Biochemist: This site on a YCII-related domain-containing protein mixes aromatic and aliphatic surface with charged side chains and exposed backbone. How does a nanobody cover the greasy parts while satisfying the polar ones?

The target is: MKYLALIYAAPGAGPDYGTPEFGPYMDGYRKATETYQRDGVMLAGEALQDTATATTVRVRNGKTETMDGPFAETKEQLGGFYMFECANLDDAIKYAAMIPTAEHGSVEVRPIMEIE

The starting nanobody is: EVQLVESGGRLVRTGGSLRLSCAASGRTSSVSGSGWFRQAPGKEREVVAAINVADGSTWHADFVKGRFTISRDNAKNTVYLQMNSLKPEDTAVYYCAALASSDGIIYLMYWGQGTQVTVSS

A model of the two together, with the target as the first chain:
Amino acid sequence: MKYLALIYAAPGAGPDYGTPEFGPYMDGYRKATETYQRDGVMLAGEALQDTATATTVRVRNGKTETMDGPFAETKEQLGGFYMFECANLDDAIKYAAMIPTAEHGSVEVRPIMEIE
Amino acid sequence: EVQLVESGGRLVRTGGSLRLSCAASGRTSSVSGSGWFRQAPGKEREVVAAINVADGSTWHADFVKGRFTISRDNAKNTVYLQMNSLKPEDTAVYYCAALASSDGIIYLMYWGQGTQVTVSS
Repeated sequence: MKYLALIYAAPGAGPDYGTPEFGPYMDGYRKATETYQRDGVMLAGEALQDTATATTVRVRNGKTETMDGPFAETKEQLGGFYMFECANLDDAIKYAAMIPTAEHGSVEVRPIMEIE
Repeated sequence: EVQLVESGGRLVRTGGSLRLSCAASGRTSSVSGSGWFRQAPGKEREVVAAINVADGSTWHADFVKGRFTISRDNAKNTVYLQMNSLKPEDTAVYYCAALASSDGIIYLMYWGQGTQVTVSS
């Protein structure tokens, strides 16, 4: 089954380069990346640019409306995603929990609808 | 995507020096940081150093103890690792990594193919 892992974090919440925590933070991404590659579970993954570059689009009464910024202005904002293919939700949660940003932000795991 | 090419790995004697290079190409505007990792035979890959490409701030692992220095040349999209006072335990494959991040949050890493460094007695 395919799962989308949506990564949310508050801007600036991660450890800074000058802190002792930065090395372990990078090592966590190394471990996650190696595990996803070894298990062949990552179908896709991308980081998004800053929320200041976002544009929100909607159509009402046949008219396209655009607004600068993300759809929701919240403390934790969407910054990236992974797509996993694995056996079940428990496996998807295991892989999502390896994302170091989950320690200071949040990862929303959602099954992707299978269409045949 | 971001493509990373390491170069400069070779055989050197104990106490020697070596400079590794990592050239980035492709969609480099999405890269806010770069780092060096290493993997000795039979060991896990370990972080060596990192640099923020925007402000130049750096992080170095304790085991390099001022022997290694990460630096960058933004005009060439190239990151360097200057390695001094090399020891046999520094023998490893050295990997460059690029950090895809936004708003100060790292979301994913890209990897190079690695360059072999061998330090002889």

Structural biologist: We can compare variants, each with the running best. Structures and effects on binding alike are computed from a model's assessment of the interface, not measured.

Biochemist: Would S to P at position 32, in CDR1, hurt binding?

Structural biologist: No, it is predicted to help. The serine only grazes target Y17, and proline makes no lasting contact, so any benefit is probably indirect, perhaps from a stiffer loop. Elsewhere, binder S57 gains target Y17, and binder V47 trades target G23 for D27. This becomes the running best.

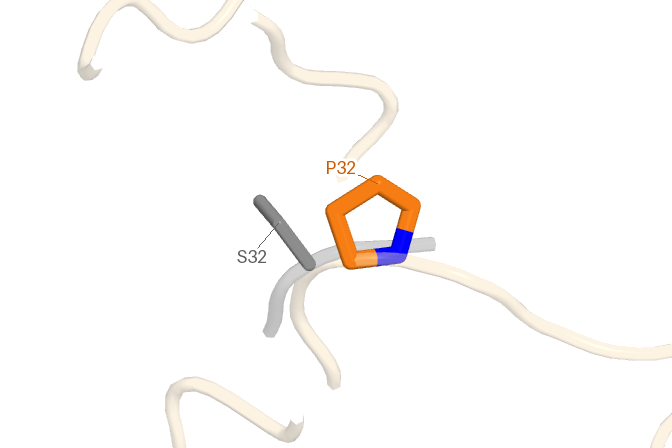
S to P at position 32, old side chain gray and new orange, with no target residue (blue in other close-ups) near enough to draw. Here and below, any dashes link polar atoms that lie close in one sampled model; the description keeps to bonds found in a majority of the models.

Biochemist: How does W to I at position 59, in CDR2, with D to Y at position 103, in CDR3, compare with the running best?

Structural biologist: Its predicted affinity falls far short. Tryptophan covers target F22 and G23, while the smaller isoleucine meets Y17 and F22. The tyrosine keeps aspartate's backbone hydrogen bonds and adds bonds to target T51 and Q77, but binder S102 loses its bond to target L48. Neither substitution can be blamed alone.

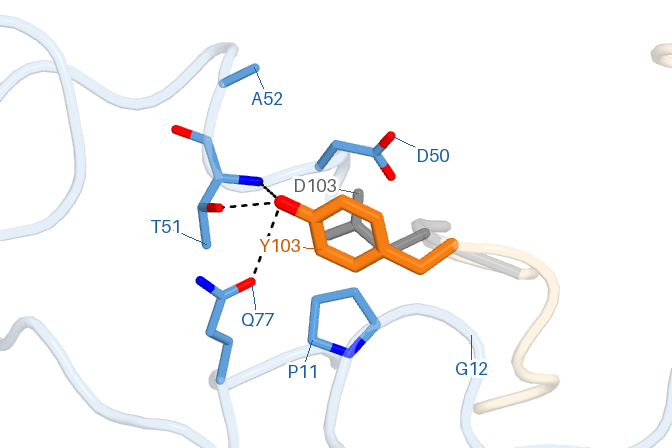
D to Y at position 103, with target P11, G12, D50, T51 and Q77.

Biochemist: Is Y to L at position 107, in CDR3, expected to enhance or reduce affinity?

Structural biologist: It is expected to reduce it. Tyrosine lies against I7, A47, G79 and G80 on the target's strands. Leucine keeps the backbone hydrogen bond to target Y82 but no longer reaches G80, which suggests that a broad ring fills this space better.

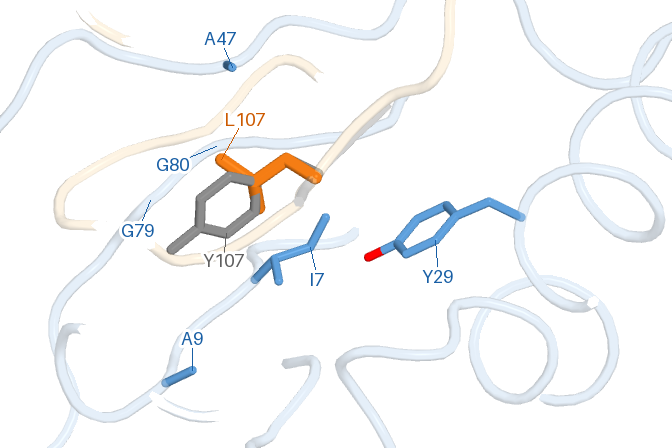
Y to L at position 107, with target I7, A47, G79 and G80.

Biochemist: Would L to K at position 108, also in CDR3, weaken binding?

Structural biologist: No, no real effect is predicted, so leucine stays. It rests on target G45, E46, A47 and Y82, whereas lysine touches only G45 and hydrogen bonds to its backbone. New polar contacts, including one from binder Y110 to target E46, may offset the lost packing and the salt bridges lost elsewhere.

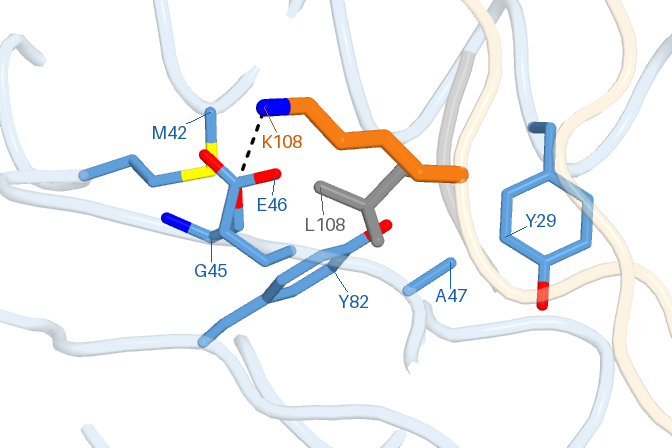
L to K at position 108, with target G45, E46, A47 and Y82.

Biochemist: Where does A to L at position 100 with Y to W at position 107, both in CDR3, stand against the running best?

Structural biologist: It is predicted to outperform it, and both substitutions carry forward. Alanine brushes target A47, and leucine finds no steady partner. Tryptophan keeps the backbone bond to target Y82 but leaves the strands for Y17, F22, M26 and Y29, a largely aromatic cluster that should suit an indole. In this design, binder I106 occupies the strand patch that tyrosine leaves. That rearrangement may explain the gain, though neither substitution is tested alone.

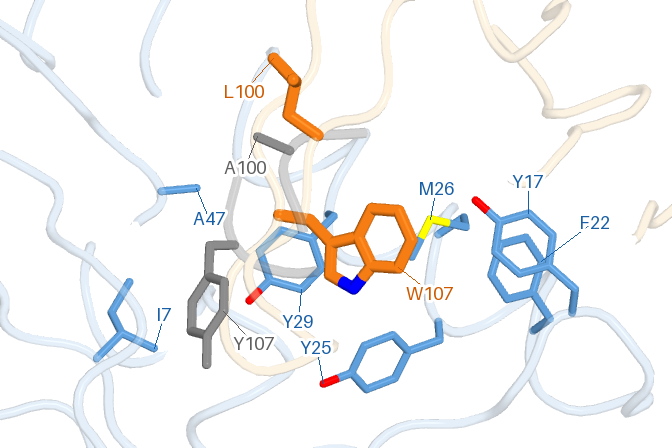
Y to W at position 107 and A to L at position 100, with target Y17, F22, M26, Y29 and A47.

Biochemist: Would D to N at position 103 with I to L at position 106 hurt this loop's hold?

Structural biologist: Yes, it is predicted to hurt badly. Isoleucine sits on target I7, A47 and G79 through Y82, while leucine, in a shifted pose, meets only F22. Asparagine gives up aspartate's contact with target P11 and backbone bond to G12, bonding to D50 instead. Either loss could matter.

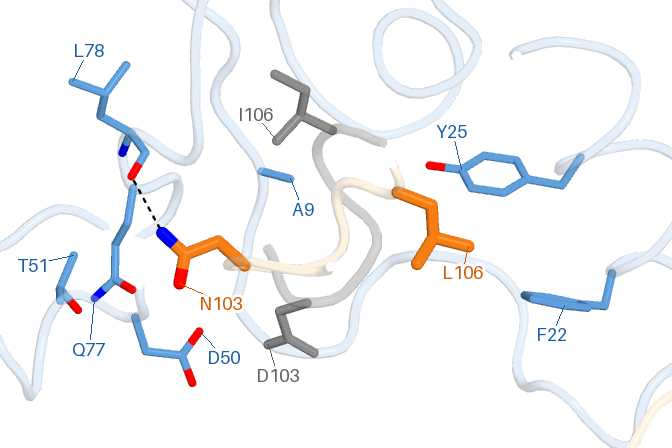
I to L at position 106 and D to N at position 103, the old binder laid onto the new pose, with target F22, Y25, D50 and Q77.

Biochemist: Should L to R at position 108 raise or lower affinity?

Structural biologist: It is expected to do neither, and leucine stays. Arginine exchanges leucine's packing on the strands for a hydrogen bond to the backbone of target G45 and a salt bridge with E46. As with lysine, polar contacts seem to replace nonpolar ones at about equal value.

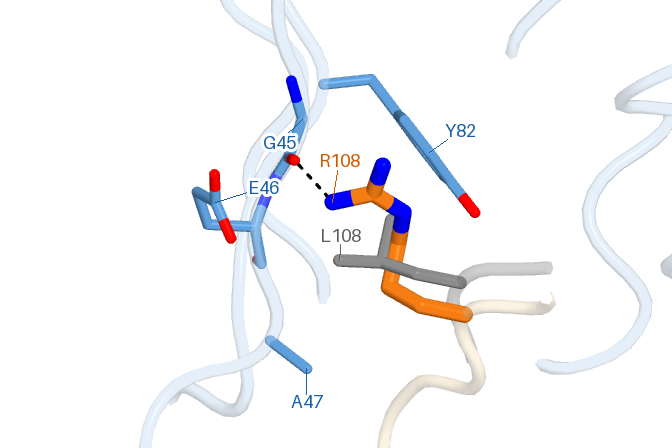
L to R at position 108, with target G45, E46, A47 and Y82.

Biochemist: Would W to V at position 59 hurt binding?

Structural biologist: Yes, the predicted loss is large. Tryptophan spans target Y17, F22 and G23, where a loop runs into a helix, and valine reaches only G18. A small branched side chain apparently cannot replace the flat ring, which also fits the earlier variant with isoleucine here.

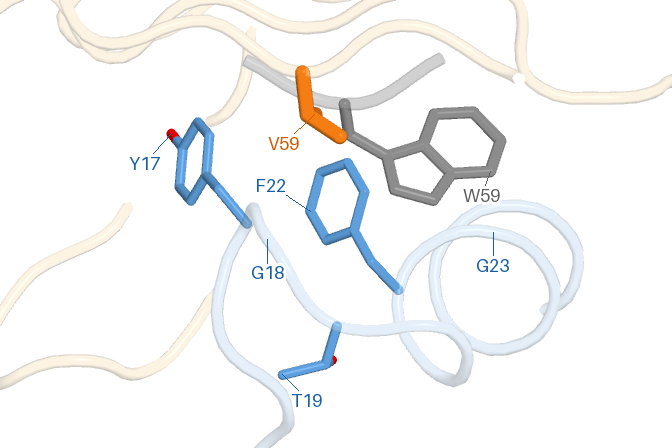
W to V at position 59, with target Y17, G18, F22 and G23.

Biochemist: How does S to P at position 101, in CDR3, compare with the running best?

Structural biologist: It falls far short in the predictions. Serine only skims target A47, and proline has no stable contact, so the contacts don't explain it. Proline removes a backbone NH and restricts rotation, which might distort the loop.

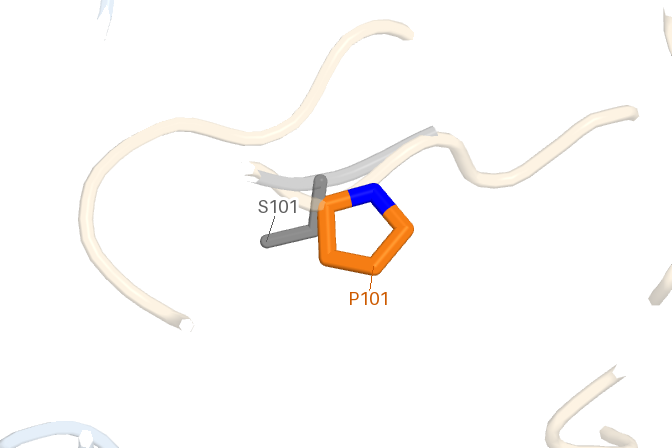
S to P at position 101, with no target residue near enough to draw.

Biochemist: Is D to I at position 103 expected to enhance or reduce affinity?

Structural biologist: A sharp reduction is expected. Aspartate touches target P11 and pairs its backbone with that of G12, although it sits near the like charge of D50. Isoleucine removes that charge and lies against target A9, D50 and Q77, but loses P11 and G12. Relieving the repulsion seems not to pay for moving this residue.

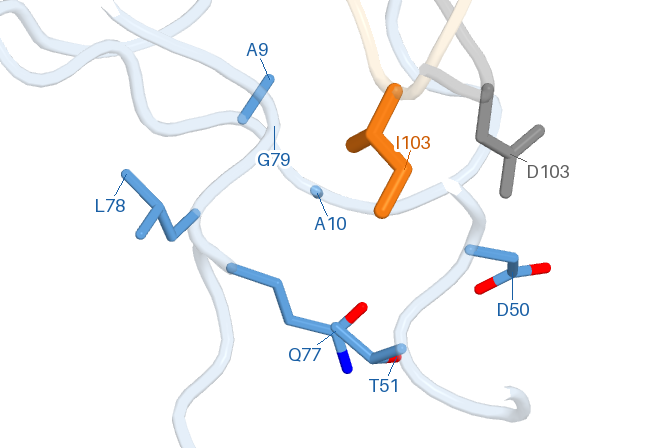
D to I at position 103, with target A9, D50 and Q77.

Biochemist: Would N to E at position 52, in CDR2, weaken binding?

Structural biologist: Yes, it is predicted to weaken it greatly. Both side chains lean on target Y17, and the only contact lost is between binder I105 and target P11, which hardly explains so much. Partly burying a charge beside an aromatic ring may be costly.

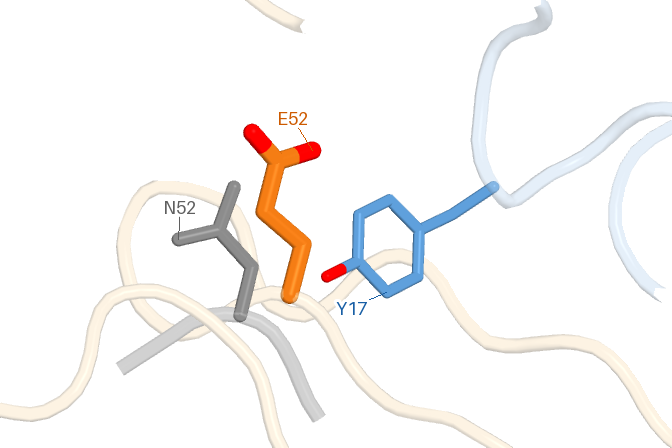
N to E at position 52, with target Y17.

Biochemist: How does L to I at position 99, in CDR3, compare?

Structural biologist: Its modelled affinity falls short of the running best. Leucine has no steady contact in that design, and isoleucine merely grazes target Y17 and M26. The contacts give no clear reason, though branching next to the backbone might unsettle the base of the loop.

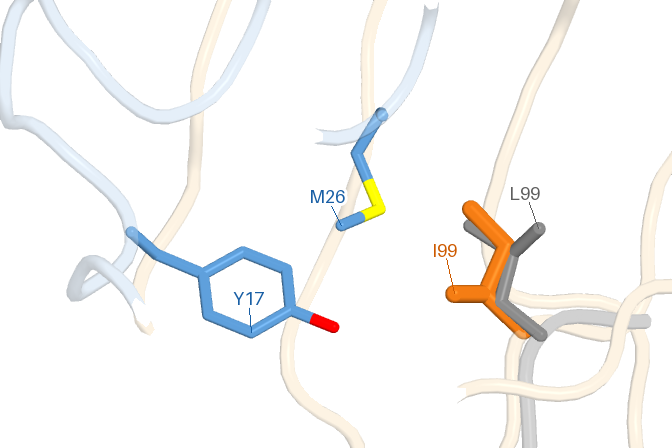
L to I at position 99, with target Y17 and M26.

Biochemist: Should D to N at position 103 with L to T at position 108 raise or lower affinity?

Structural biologist: It is expected to lower it a great deal. Asparagine here keeps target P11 and the backbone bond to G12. Threonine loses leucine's hold on the strands without the polar bonds that lysine or arginine supplies. That is a plausible cause, but the asparagine may contribute too.

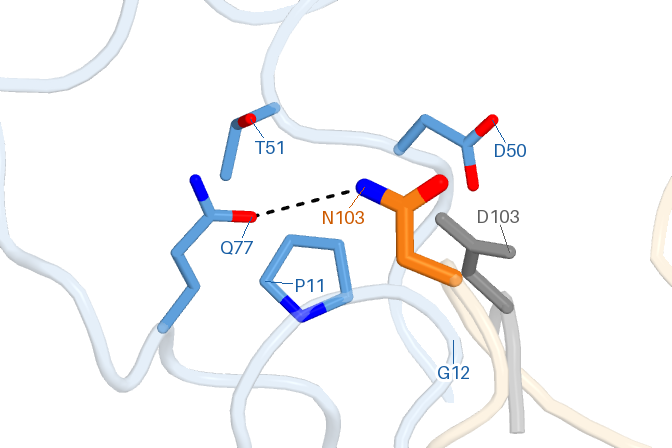
D to N at position 103, with target P11, G12 and D50.

Biochemist: Would W to E at position 107 hurt binding?

Structural biologist: Yes, severely, according to the prediction. Glutamate retains target M26, Y29 and the backbone bond to Y82, and adds Y25, but loses Y17 and F22. A carboxylate probably pays heavily for shedding water in this hydrophobic cluster.

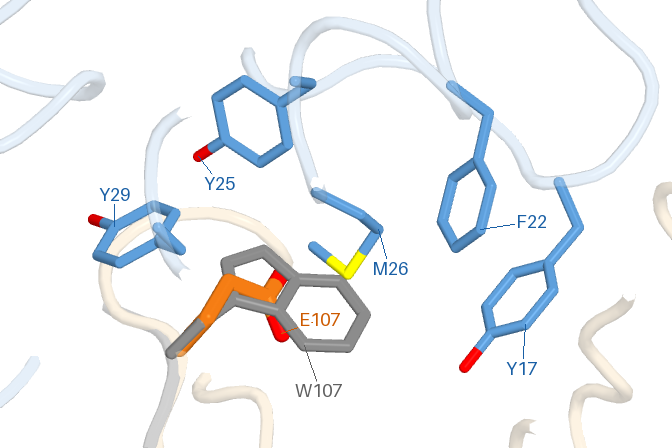
W to E at position 107, with target Y17, F22, Y25, M26 and Y29.

Biochemist: How does G to E at position 104 with I to V at position 105, in CDR3, compare with the running best?

Structural biologist: It is predicted to fall short. Neither glycine nor glutamate does more than brush the target. Valine keeps target A9 and P11 but loses isoleucine's contacts with I7, Y8, Q77 and G79 and its backbone bond to T101. Poorer filling could be responsible, as could losing glycine's flexibility.

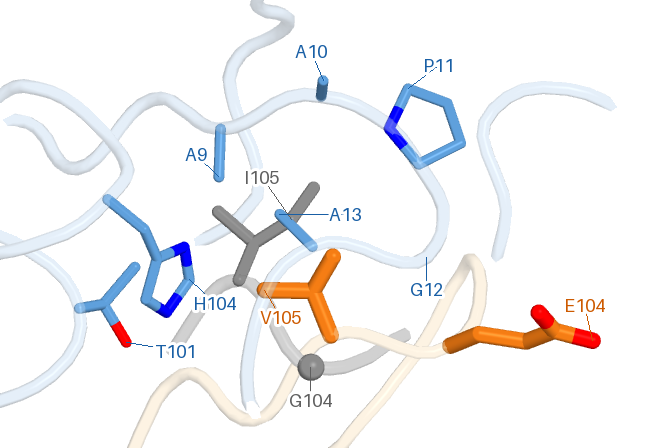
I to V at position 105 and G to E at position 104, with target A9, P11, G12, A13 and T101.

Biochemist: Is S to P at position 102, in CDR3, expected to enhance or reduce affinity?

Structural biologist: It is expected to enhance it, and this becomes the running best. Serine hydrogen bonds to the backbone of target L48 and G79. Proline gives up those bonds and lays its ring against A47, L48 and Q49. That packing, perhaps with a stiffer loop, seems to outweigh the loss.

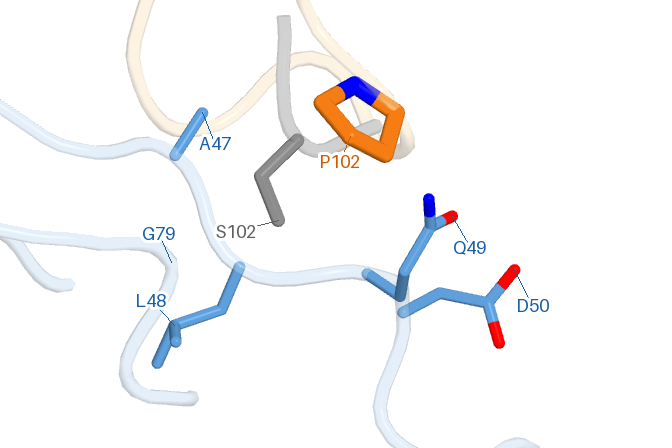
S to P at position 102, with target A47, L48, Q49 and G79.

Biochemist: Which design is best overall?

Structural biologist: The one carrying P32, L100, P102 and W107. It is predicted to bind far better than the start, and its interface is modelled with confidence.

Its sequence is: EVQLVESGGRLVRTGGSLRLSCAASGRTSSVPGSGWFRQAPGKEREVVAAINVADGSTWHADFVKGRFTISRDNAKNTVYLQMNSLKPEDTAVYYCAALLSPDGIIWLMYWGQGTQVTVSS

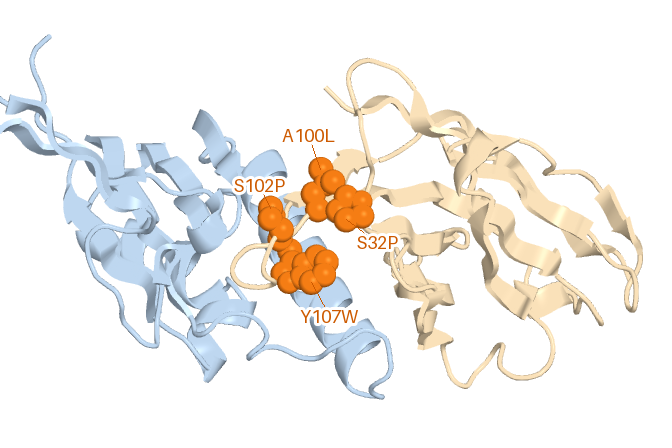
The whole final complex, target pale blue and binder pale orange, with side chains that differ from the start as orange spheres.

Biochemist: What does this target want from a binder?

Structural biologist: The predictions favor a hydrophobic CDR3, with I105 and I106 on the target's strands and W107 in its aromatic cluster. In CDR2, they favor the broad ring of W59 and neutral N52. The binder's framework surrounds target R30 with F37, R45, W111 and a salt bridge from E44, though no variant tests these. Binder position 103 is best left as aspartate, while 108 accepts leucine or a long basic side chain. Proline suits binder positions 32 and 102 but not 101. The predictions argue against shrinking the aromatics at 59 and 107, placing glutamate at 52 or 107, and putting isoleucine at 99 or 103.